# Mutations in a minibinder against a Roseobacteraceae nucleotidyltransferase domain

The target is a polymerase beta nucleotidyltransferase domain-containing protein from Roseobacteraceae.

Target sequence: MTRFEVLLEQRRQLHLKAAMAAWQTIHAQLASKGIEHELFGSLAKGDFREHSDIDLMILGKLTWEERAMVRRIAEDTASNAQVALDLFFAEDFNEKKILALLEH

Starting binder sequence: QRERRIARIRRKIRKIEKIIEFLREKIPRMERSGDGENPGRAAYLKRVLRSAARFLRRLRAELAAQQ

All structures and binding outcomes below are computed predictions, not measurements.

## Phe22→Val

Phe22, in the binder's first helix, rests against target Glu38, Phe40, Met57 and Leu59. The Phe22→Val mutant should bind less avidly than the baseline, here the starting design, and is set aside. It cannot be placed reliably on the target, probably because valine is too short to cover this largely hydrophobic patch.

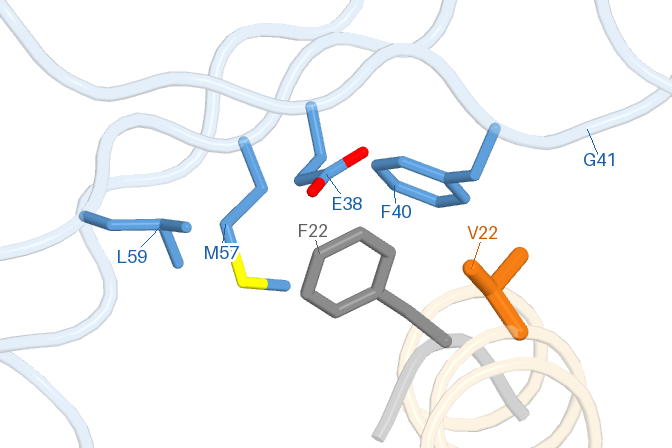
Phe22→Val beside target Glu38, Phe40, Met57 and Leu59, with the old side chain gray, the new one orange and the target's residues blue. In every panel, a dashed line is a polar contact in that particular model; the discussion ignores those that don't recur across predictions.

## Glu21→Asp

The binder's neighboring Glu21 forms a salt bridge with target Lys45. Once it becomes aspartate, the predicted interaction is essentially preserved, and the baseline stands. The shorter acid has no lasting partner, while binder Ile16 gains contact with target Leu102. The bridge appears dispensable.

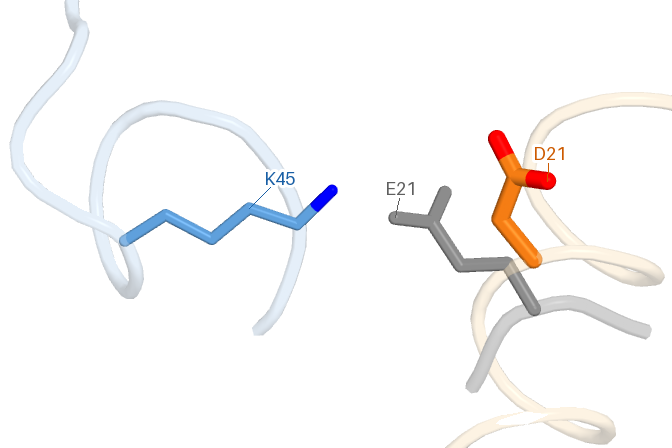
Glu21→Asp with target Lys45.

## Ser51→Asn

Ser51, in the binder's second helix, only grazes target Glu95 and Ile98. Calculations indicate that Ser51→Asn strongly favors complex formation, and this variant becomes the baseline. Asparagine lies against target Phe93 and hydrogen-bonds to its backbone. Binder Lys15, Val48 and Ala52 also gain nonpolar contact with target Asp86, Ala90 and Phe93, respectively. The longer amide plausibly reaches a backbone group that serine cannot, seating the helix more closely.

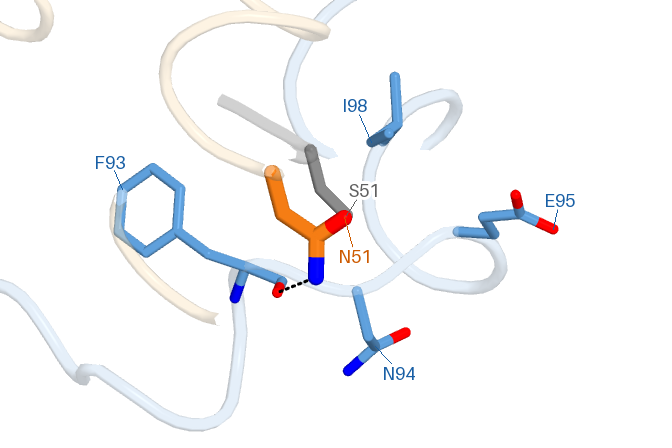
Ser51→Asn with target Phe93, Asn94, Glu95 and Ile98.

## Lys12→Glu

Lys12, in the binder's first helix, hydrogen-bonds to the backbone of target Leu101, Leu102 and His104 and leans on His104. The Lys12→Glu mutant should bind much as the baseline does, and is not retained. Glutamate keeps none of these contacts, suggesting that bonds to the target's chain end contribute little.

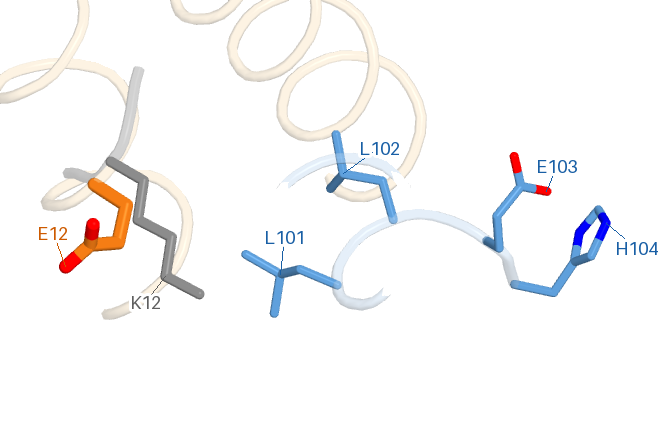
Lys12→Glu with target residues Leu101 through His104.

## Tyr44→Trp

Tyr44, in the binder's second helix, hydrogen-bonds to the backbone of target Glu91. With tryptophan there, the modeled interaction is about the same, so tyrosine stays. The indole lies across target Lys61, Ala90 and Glu91, perhaps offsetting the lost bond. Elsewhere, binder Lys12 loses its bond to target Leu101, and binder Ile19 its contact with target Phe40.

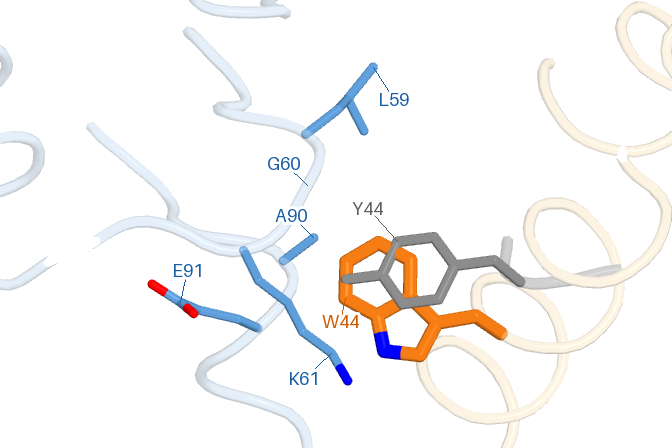
Tyr44→Trp with target Lys61, Ala90 and Glu91.

## Lys26→Tyr

Lys26, in the binder's first helix, lies against target Glu38 and forms a salt bridge with it. Calculations indicate that Lys26→Tyr favors complex formation, and the mutation is carried forward. The ring touches both Glu38 and Leu59 of the target, while binder Tyr44 gains contact with target Lys61. Covering the leucine may be worth more than an exposed ion pair.

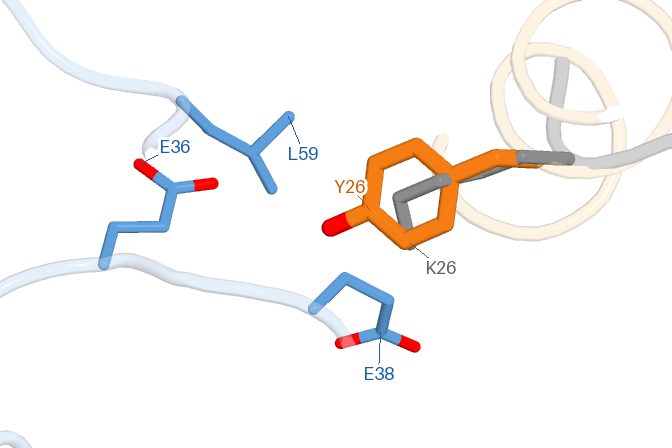
Lys26→Tyr with target Glu36, Glu38 and Leu59.

## Tyr44→Phe

Binder Tyr44 now touches target Lys61 as well as bonding to the Glu91 backbone. The Tyr44→Phe mutant should bind about as avidly as the baseline, which is kept. Phenylalanine contacts target Lys61, Ala90 and Glu91, as tryptophan does. An aromatic ring seems sufficient here, with or without the hydroxyl.

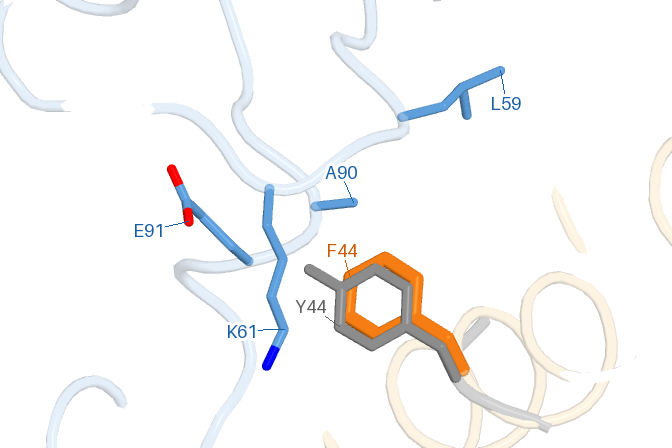
Tyr44→Phe with target Lys61, Ala90 and Glu91.

## Phe22→Tyr, Arg41→Asn, Arg54→Tyr and Arg58→Ser

Binder Phe22 covers the patch around target Phe40 and Met57. In the second helix, Arg41 pairs with target Glu36, Arg54 brushes target Glu95, and Arg58 rests on target Leu102. Once all four are replaced, the predicted interaction is severely undermined, and the variant is dropped. It has no dependable binding geometry, and this variant alone cannot show which mutation is responsible.

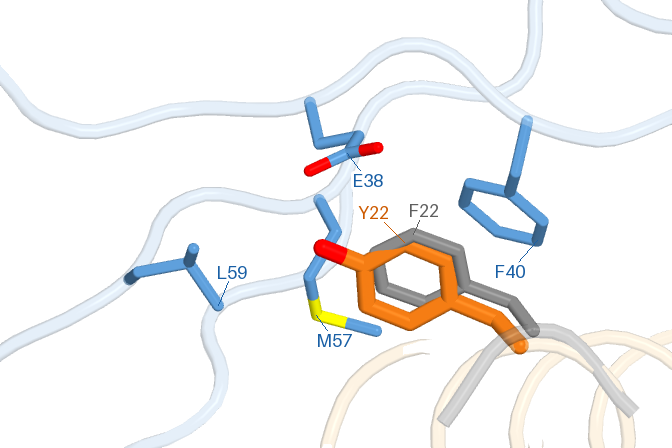
Phe22→Tyr with target Glu38, Phe40, Met57 and Leu59.

## Arg54→Ile

Binder Arg54 makes only glancing contact with target Glu95. Calculations indicate that Arg54→Ile is roughly neutral toward complex formation, and arginine remains. Isoleucine finds no consistent partner, so the position is probably peripheral.

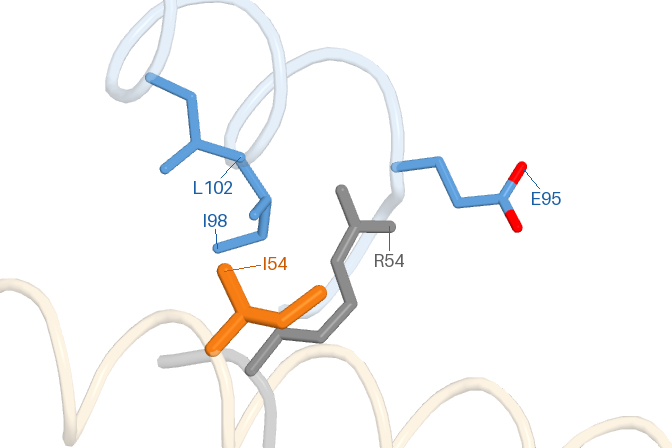
Arg54→Ile with target Glu95, Ile98 and Leu102.

## Phe22→Ala

Binder Phe22 still spans target Glu38, Phe40, Met57 and Leu59. The Phe22→Ala mutant should bind far less avidly than the baseline, and is discarded. As with valine, no reliable complex emerges. A methyl group presumably leaves the patch uncovered.

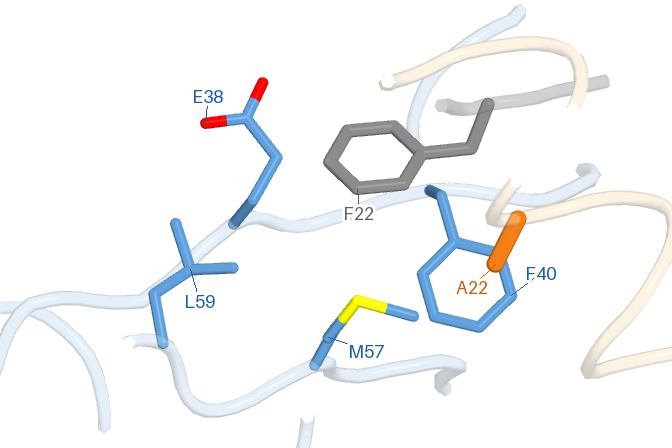
Phe22→Ala with target Glu38, Phe40, Met57 and Leu59.

## Ile19→Gln, Arg41→Asn, Asn51→Trp and Arg58→Ile

Ile19, in the binder's first helix, nestles among target Phe40, Met57, Phe88 and Phe93. Binder Asn51 bonds to the Phe93 backbone and touches target Asn94 and Ile98, while Arg41 and Arg58 meet target Glu36 and Leu102, respectively. With these four mutations, the modeled interaction is greatly weakened, and none is kept. The binder's placement becomes uncertain. A polar amide in the hydrophobic cluster and a bulky ring replacing Asn51 are both plausible causes, but neither is isolated.

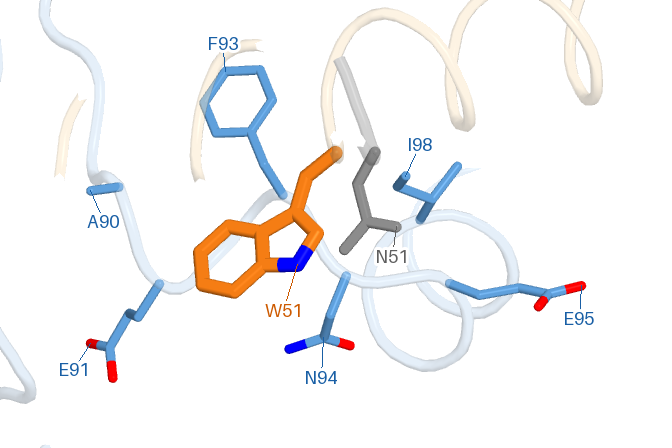
Asn51→Trp with target Phe93, Asn94, Glu95 and Ile98.

## Phe22→Tyr

This mutation adds only a hydroxyl to the binder ring that contacts target Glu38, Phe40, Met57 and Leu59. Calculations indicate that it strongly disfavors complex formation, so phenylalanine stays. Tyr22 retains all but Leu59, and binder Tyr44 loses target Lys61. These modest changes hardly explain so large an effect, although burying a hydroxyl may be costly. This mutation could by itself account for the poor result of the earlier combination containing it.

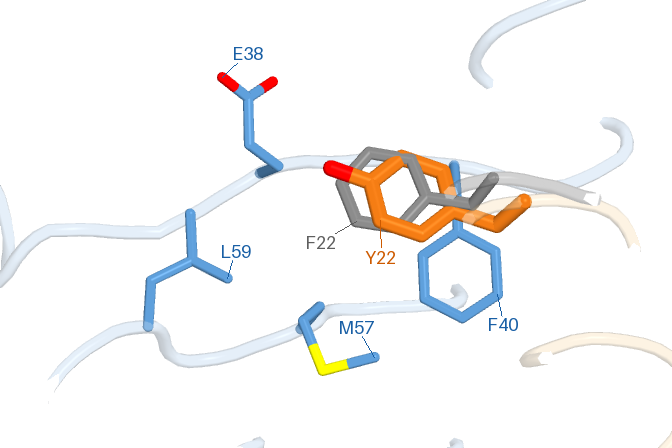
Phe22→Tyr alone, with target Glu38, Phe40, Met57 and Leu59.

## Lys15→His, Ile19→Arg, Phe55→Lys and Glu62→Pro

In the binder's first helix, Lys15 pairs with target Asp86 and touches Phe88, while Ile19 occupies the hydrophobic cluster. In the second, Phe55 lies against target Ile98 and Leu101, and Glu62 has no regular partner. This mutant should bind far less avidly than the baseline, and is not pursued. No trustworthy arrangement is found. Two hydrophobic residues become charged and proline may distort the helix, but these effects cannot be separated.

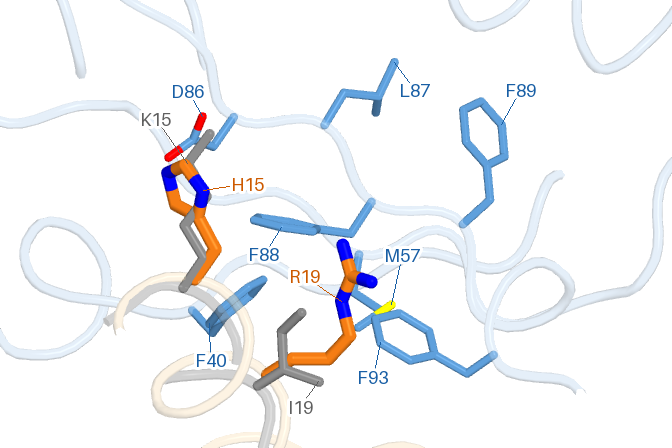
Ile19→Arg and Lys15→His laid onto the earlier design's pose, with target Phe40, Met57, Asp86, Phe88 and Phe93.

## Lys18→Arg, Ile19→Val, Glu21→Asp and Tyr44→Trp

Lys18, in the binder's first helix, touches target Phe40 and pairs with Asp55. Binder Ile19 sits in the cluster, Glu21 pairs with target Lys45, and Tyr44 meets target Lys61 and Glu91. Once these mutations are made, the predicted interaction is strengthened, and all four enter the baseline.

Arg18 leaves Phe40 but bridges both target Asp55 and Asp86, as its broad guanidinium group allows. Val19 keeps isoleucine's partners, Asp21 loses the salt bridge, and Trp44 spreads over target Gly60, Lys61, Ala90 and Glu91. The mutations at 21 and 44 are each neutral on earlier baselines, which hints at a role for Arg18 or Val19, but no single mutation can be credited.

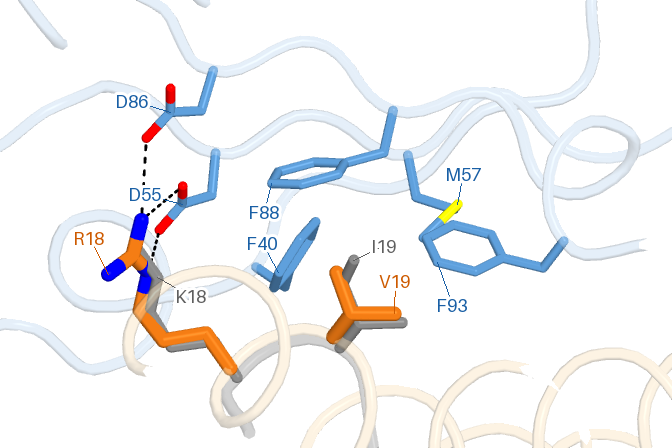
Ile19→Val and Lys18→Arg with target Phe40, Asp55, Met57, Asp86, Phe88 and Phe93.

## Pro28→Ala

Pro28, in the binder's first helix, makes no sustained contact with the target. Calculations indicate that Pro28→Ala is about neutral toward complex formation, and proline is retained. Alanine is equally remote, which likely explains the result, although binder Arg18 loses its nonpolar contact with target Asp55.

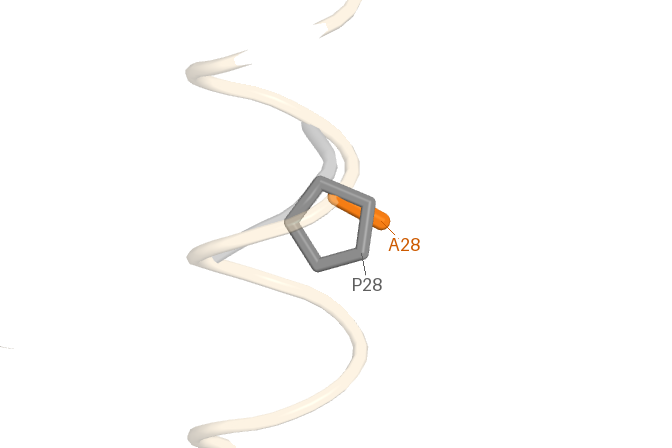
Pro28→Ala, with no target residue near enough to be drawn.

## Arg41→Glu

Binder Arg41 forms a salt bridge with target Glu36. The Arg41→Glu mutant should bind much as the baseline does, and is not adopted. Glutamate brings a like charge close to Glu36 with little apparent cost, perhaps because solvent screens the pair.

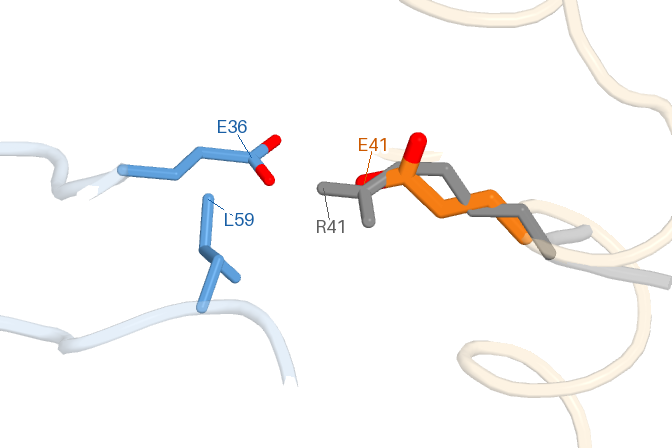
Arg41→Glu with target Glu36 and Leu59.

## What the target asks of a binder

The best design carries Lys18→Arg, Ile19→Val, Glu21→Asp, Lys26→Tyr, Tyr44→Trp and Ser51→Asn. It is predicted to bind far better than the starting design, through a confidently modeled interface.

Final binder sequence: QRERRIARIRRKIRKIERVIDFLREYIPRMERSGDGENPGRAAWLKRVLRNAARFLRRLRAELAAQQ

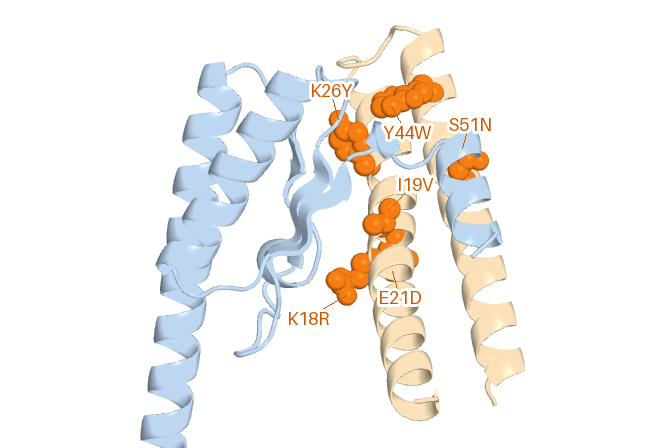
The final complex, with the target pale blue, the binder pale orange and side chains that differ from the start as orange spheres.

The predictions favor a binder that covers the target's hydrophobic surface around Phe40, Met57, Phe88 and Phe93. They prefer phenylalanine at binder position 22, a branched aliphatic residue at 19, tyrosine at 26 against target Leu59, and asparagine at 51 to bond with the Phe93 backbone. Position 44 accepts any of the three aromatic residues tried. Binder Lys15 and Arg18 complement the target's Asp55 and Asp86, and binder Phe55 covers target Ile98, Leu101 and Leu102, although these positions are never varied alone. Binder positions 12, 21, 28, 41 and 54 tolerate the substitutions tried.

The predictions argue most clearly against shrinking Phe22 or adding a hydroxyl to it. On the weaker evidence of combined mutations, they also discourage polar or charged residues at 19, a charge at 55 and a bulky ring at 51.